# Side-chain changes in a minibinder against a Paenibacillus DUF3219 protein

The target is a DUF3219 domain-containing protein from Paenibacillus.

Target sequence: MSIRSTEAIPVYLDTLQLNALQFQHEQVSHSIQEKSRHLLTFDFVITGNQEYHDVTSHLYGQTFDVKVPSHDLHFKGTIHNYSTSVPKLTTEEDTVNVHLELMEIQE

Starting binder: GKLREVILNISPEEMFKIIDELVAKGNVSFAEIVYKPNEYLLNAIVEMDGLRYDISSLGPNRVRIDIYDLN

Predicted complex (target, then binder):
């Protein structure tokens, strides 16, 4: 067992790097006849108001060139689920945990 | 109890951006957000200035807000 088993994995949305925690990768399909799609599920941490604004402003685009080098993944994706609980952000040390699910877009 | 309810003719995406801006400016004491854009689904709780806003999408271009007093 590695003592670094909980270490973050870089996930890139275009040029934005997220440090993914509890990273999971699946392939899902709606039916047996449809080609499977990549689904990424992970948490990440935002620190402070400025990072909160910068990250969430990027997420407004909703479609991304997704890269996960550690898993040799590169695909065009969209937000499947975004969820978070946010405390009052009064200092640059306040943190927000975000749960994000990214789904591959079929062309 | 409920103080009032409001229906806005905006998309879940537009409402998500409004909530996000309020959070980023430090205006909220608490927020909880679930956003599934492909389903046009937004469910959120925003607490601000002694009020609670329960926000739920009604479709691609409509959002309902229920407002409660936290006292």

All structures and outcomes here come from computed models and their interface scores, with nothing measured in the laboratory.

## N27K and F30Y

The first candidate changes binder N27, a loop residue with no consistent target contact, and F30, which grazes target S85 and V86 from strand 2. The modelled interface improves, and this becomes the incumbent. K27 and Y30 behave much like their predecessors, while binder P37 loses touch with target Q62, so the contacts do not explain the gain.

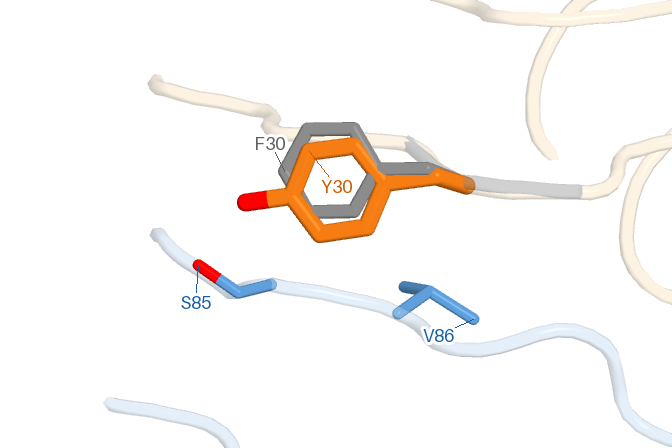
F30Y beside target S85 and V86, with the old side chain gray, the new one orange and target residues blue. Here and below, any dashes link polar atoms that lie close in one sampled model; the discussion ignores those that don't recur across predictions.

## V23E

In binder helix 1, V23 rests against target Y52 and L89. With glutamate here, the candidate is far inferior by the score and is dropped. It has no reliable pose, plausibly because a charged group is costly to bury among aromatic and aliphatic neighbours.

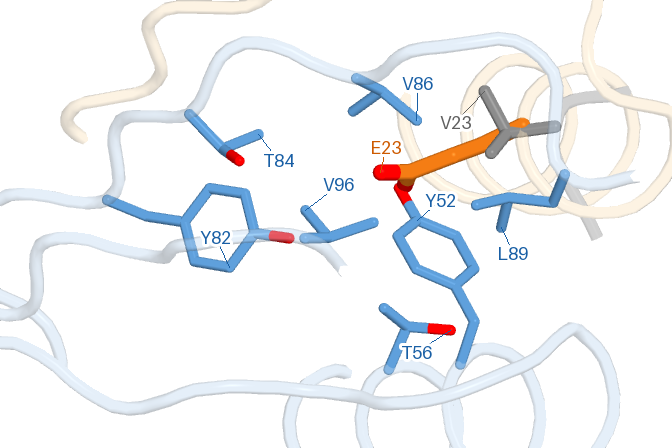
V23E laid onto the incumbent's pose, among target Y52, T56, Y82, T84, V86, L89 and V96.

## E13L and A31E

Binder E13, in helix 1, hydrogen-bonds to target Q62, while A31, in strand 2, meets target V86 through packing and backbone pairing. When both change, the modelled interface deteriorates sharply, and the incumbent stays.

L13 lies against target Y60. E31 bonds to target Y52 and T84, but the backbone bonds to target V86 and K88 disappear. The new bonds may be poor compensation for disrupted strand pairing, though this candidate cannot separate the two mutations.

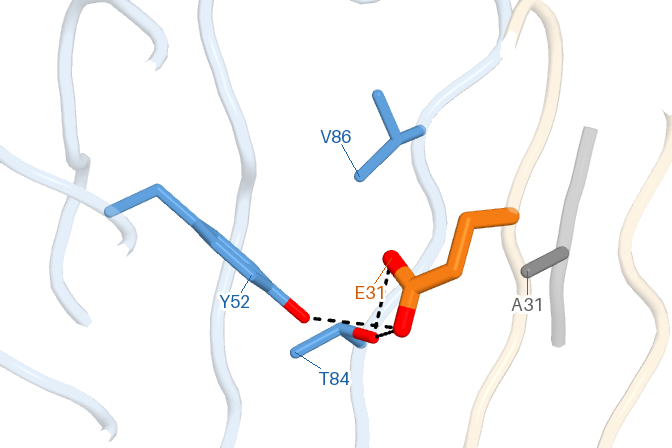
A31E with target Y52, T84 and V86.

## V23A and N38E

Here binder V23, which touches target Y52 and L89, shrinks to alanine, and loop residue N38, which only brushes target T78 and I79, becomes glutamate. The result is far superior by the score, and both mutations carry forward.

A23 still touches target Y52, E38 hydrogen-bonds to target H80, and the backbone of binder A24 gains a bond to target N49. Binder Y30 also settles against target S85. Alanine may let the helix sit closer while the longer glutamate reaches the histidine, but neither can be credited alone.

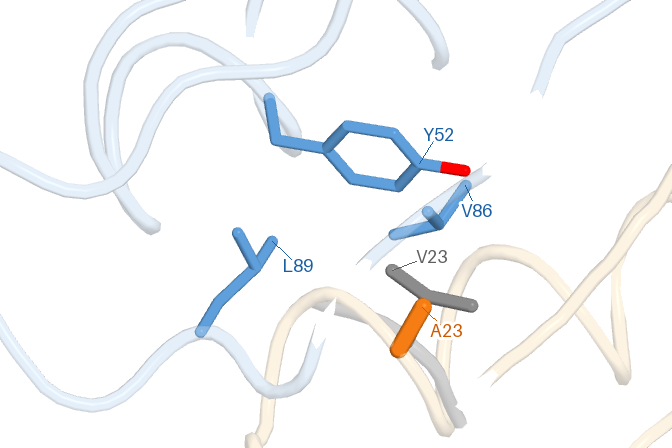
V23A with target Y52, V86 and L89.

## K17Q and E38K

Binder K17 lies against target Y60 from helix 1, and E38 holds the bond to target H80. With glutamine and lysine in their places, the modelled interface deteriorates greatly, so neither is kept. No dependable pose emerges. Reversing the charge beside the histidine is one possible cause, and disturbing the packing on the tyrosine is another.

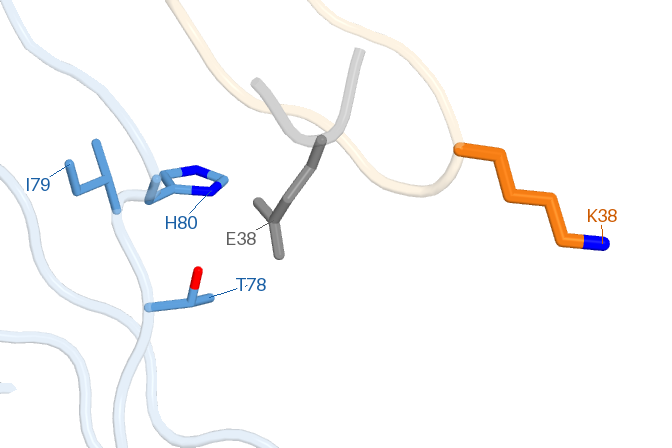
E38K placed on the incumbent's pose, near target T78, I79 and H80.

## S29M and K36L

Both mutations fall in binder strand 2, where S29 pairs its backbone with target K88 and K36 leans on target N81. The candidate is far inferior by the score and is set aside. Its placement is uncertain, but hydrophobic replacements may be a poor match for these polar surroundings.

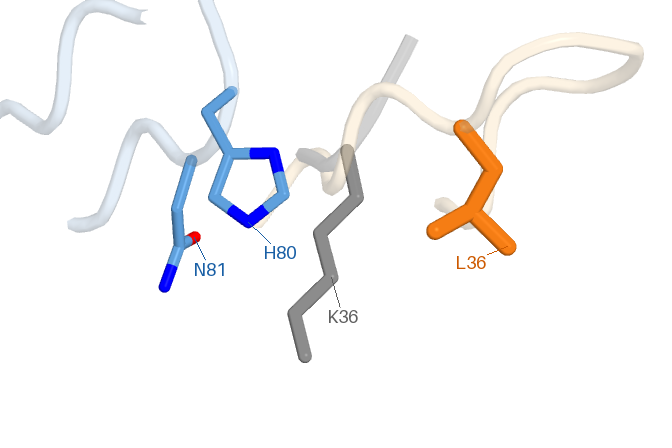
K36L overlaid on the incumbent's pose, beside target H80 and N81.

## E13K and I33P

Binder E13 bonds to target Q62, and I33, in strand 2, both touches target T84 and pairs with its backbone. The modelled interface deteriorates severely with these mutations, leaving the incumbent in place. No trustworthy pose results. Proline lacks the amide hydrogen used in strand pairing, making it a natural suspect, although the charge reversal may contribute.

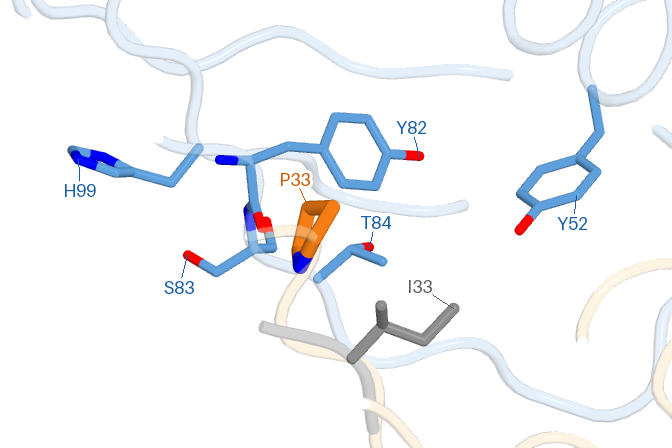
I33P laid onto the incumbent's pose, with target Y52, Y82, S83, T84 and H99.

## E32M

Binder E32, in strand 2, makes only glancing contact with target T84 and S85. Methionine alone leaves the design far inferior by the score, so glutamate stays. The variant cannot be placed with confidence, and the slight original contacts do not account for so large an effect.

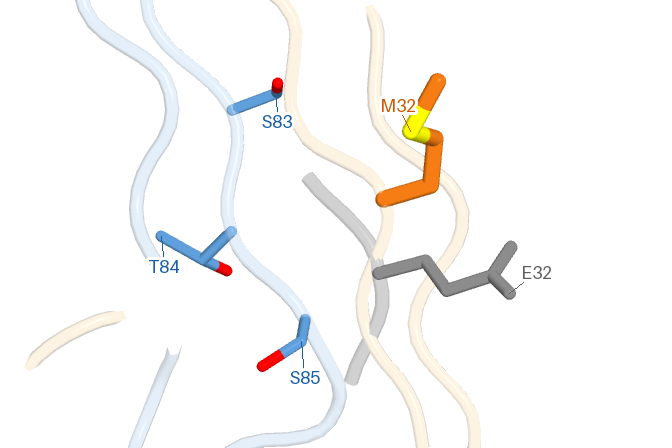
E32M with target S83, T84 and S85.

## K17M and D20V

In binder helix 1, K17 touches target Y60, while D20 hydrogen-bonds to target Y52 and Y60 and sits against Y52 and T56. On replacing both, the modelled interface deteriorates markedly, and the pair is discarded.

M17 preserves the contact with target Y60, but V20 touches only target T56, and the backbone bond to target N49 goes. The likeliest cost is that valine cannot accept hydrogen bonds from the tyrosine hydroxyls.

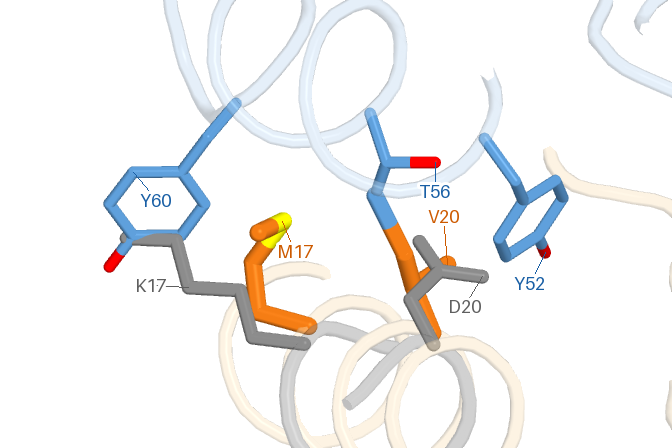
D20V and K17M with target Y52, T56 and Y60.

## A23L and A31M

This candidate enlarges two binder alanines: A23, against target Y52, and A31, paired with the backbone of target V86. By the score it is far inferior, and both alanines remain. There is no reliable pose to inspect, but extra bulk at either site could hold the binder away from the target.

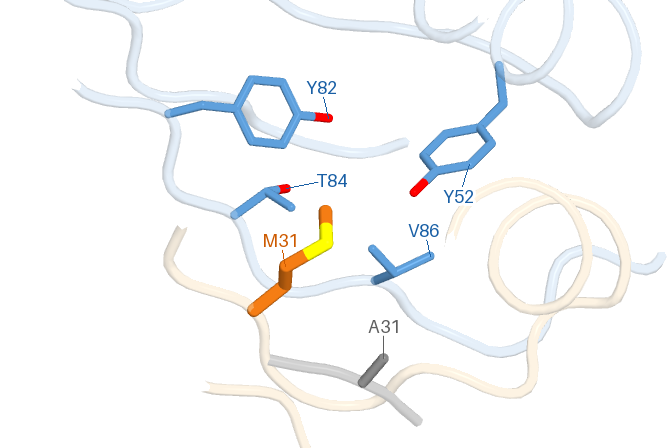
A31M placed on the incumbent's pose, among target Y52, Y82, T84 and V86.

## A23I and K36A

Binder A23, next to target Y52, grows to isoleucine, while K36, against target N81, is cut back to alanine. The modelled interface deteriorates substantially, and the incumbent holds.

I23 reaches target Y52, V86 and L89, whereas A36 merely skims target H80. Binder G26 loses its backbone bond to target K88, and binder Y30 leaves target S85. Extra packing at one site may displace contacts nearby, although removing the lysine could matter as much.

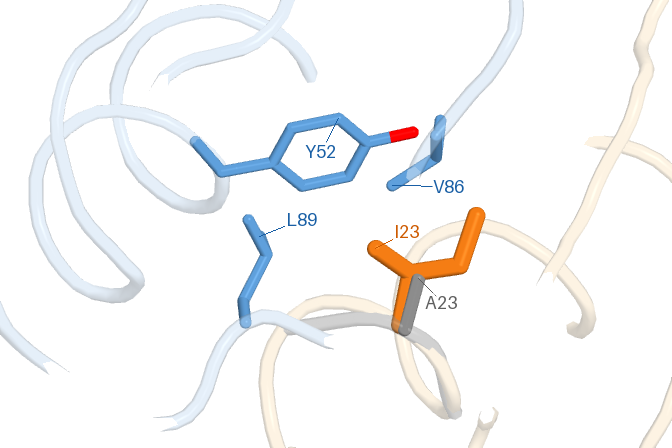
A23I with target Y52, V86 and L89.

## K36V

Now binder K36, the neighbour of target N81, changes by itself. Valine proves far inferior by the score and is not retained. The model finds no convincing pose. Since candidates with leucine and alanine here also fare badly, the site probably benefits from lysine's reach or charge.

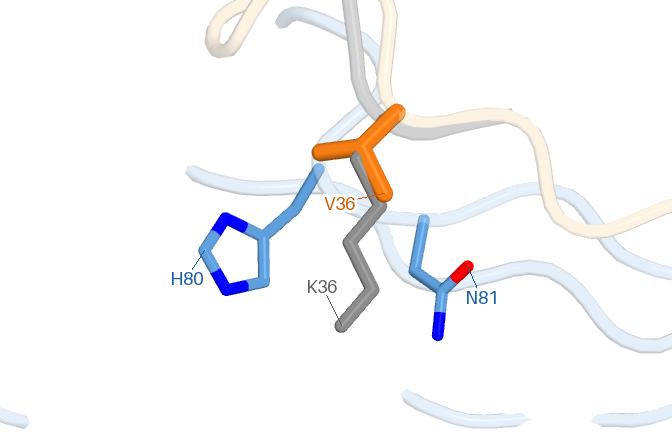
K36V overlaid on the incumbent's pose, beside target H80 and N81.

## E13L

Leucine replaces binder E13, the hydrogen-bond partner of target Q62, with no accompanying mutation. The modelled interface improves, giving a new incumbent.

L13 rests on target Y60, and binder D20 now packs against that tyrosine too, although binder V34 loses contact with target S83. Covering the aromatic ring seems worth more than the polar bond. This also suggests that A31E is the harmful half of the earlier pair, though the background sequence differs.

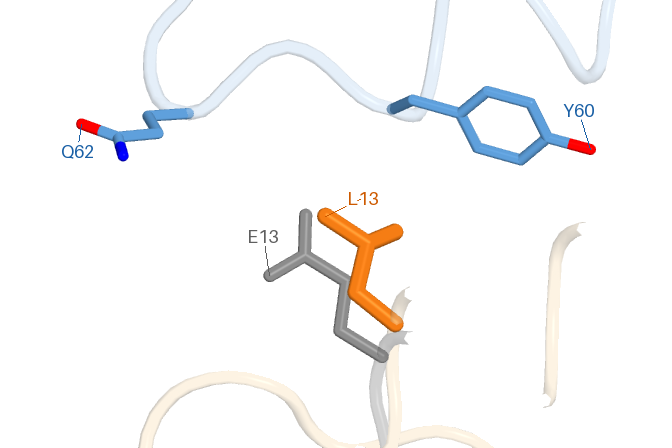
E13L with target Y60 and Q62.

## D20Y

Binder D20 now nestles among target Y52, T56 and Y60, bonding to both tyrosines. With tyrosine in its place, the modelled interface deteriorates steeply, so aspartate stays. No credible pose is found. A large ring presumably cannot reproduce the fit and bonding geometry of a short carboxylate.

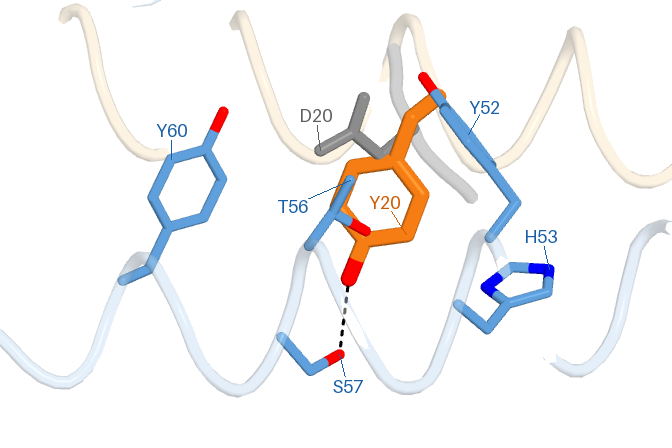
D20Y with target Y52, H53, T56, S57 and Y60.

## D20L and A31M

These mutations replace binder D20, which bridges target Y52 and Y60, and A31, the backbone partner of target V86. The candidate is far inferior by the score and goes no further.

The binder shifts. L20 touches target T56, L59 and Y60 without hydrogen bonds, and M31 meets target Y52 instead of pairing with V86. Binder L13 and F16 slide from target Y60 to Q62. Hydrophobic contact apparently cannot replace the bonds that position helix and strand.

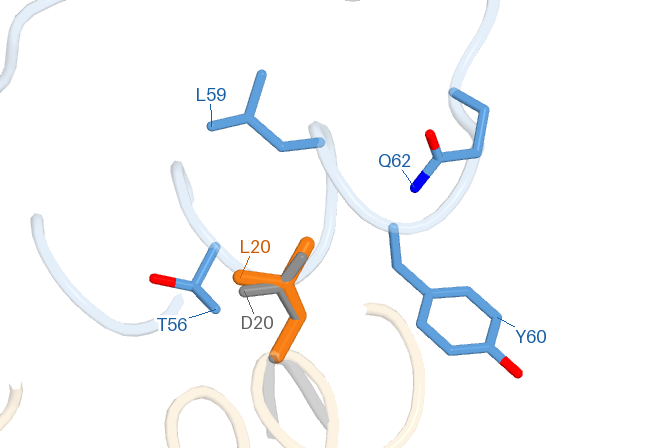
D20L with target T56, L59, Y60 and Q62, the old binder laid onto the new pose.

## D20I and Y30E

Isoleucine replaces binder D20 between the target tyrosines, and glutamate replaces binder Y30, which lies on target S85. The modelled interface deteriorates heavily, and the incumbent is unchanged.

In a shifted pose, I20 touches only target Y60, E30 has no lasting partner, and the backbone bonds to target N49 and K88 are lost. The result fits a need for aspartate's hydrogen bonds, though Y30E may share the blame.

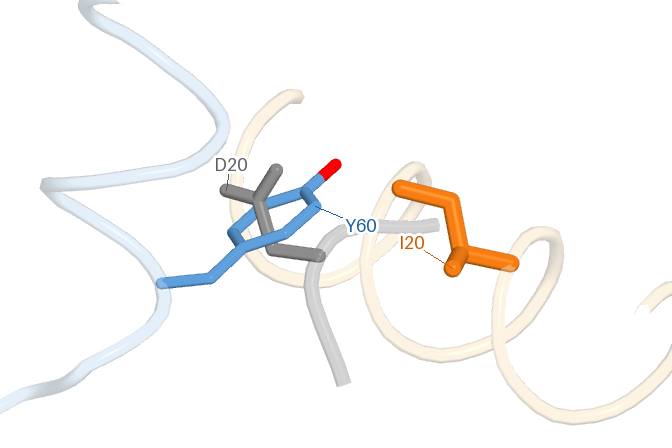
D20I with target Y60, the old binder laid onto the new pose.

## The best design and what the target wants

The best design carries E13L, V23A, N27K, F30Y and N38E. It is far superior to the start by the score, and its interface is predicted with confidence.

Final binder: GKLREVILNISPLEMFKIIDELAAKGKVSYAEIVYKPEEYLLNAIVEMDGLRYDISSLGPNRVRIDIYDLN

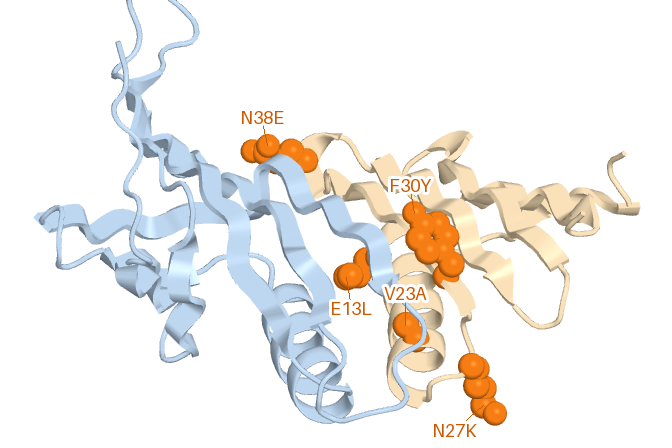
The final complex, with the target pale blue, the binder pale orange and side chains that differ from the start as orange spheres.

The predictions favor a binder that pairs a strand with the target's strand and lays a helix against its tyrosines. Binder S29, A31, Y35 and I33 make backbone bonds with target K88, V86, Y82 and T84, respectively. Along this binder strand, the preferred designs keep a small residue at 31, glutamate at 32 for reasons the contacts leave unclear, and lysine at 36. Just beyond it, glutamate at 38 reaches target H80.

On the binder helix, the models favor aspartate at 20, bonded to target Y52 and Y60. Leucine at 13 joins binder F16 and K17 around target Y60, and alanine appears to suit position 23, although it is never introduced alone.

The predictions argue against hydrophobic or aromatic replacements at binder position 20, negative charge at 23, methionine at 32 and shorter nonpolar residues at 36. Bulk at 23 or 31, proline at 33 and lysine at 38 also look unfavorable, but that evidence comes only from paired mutations.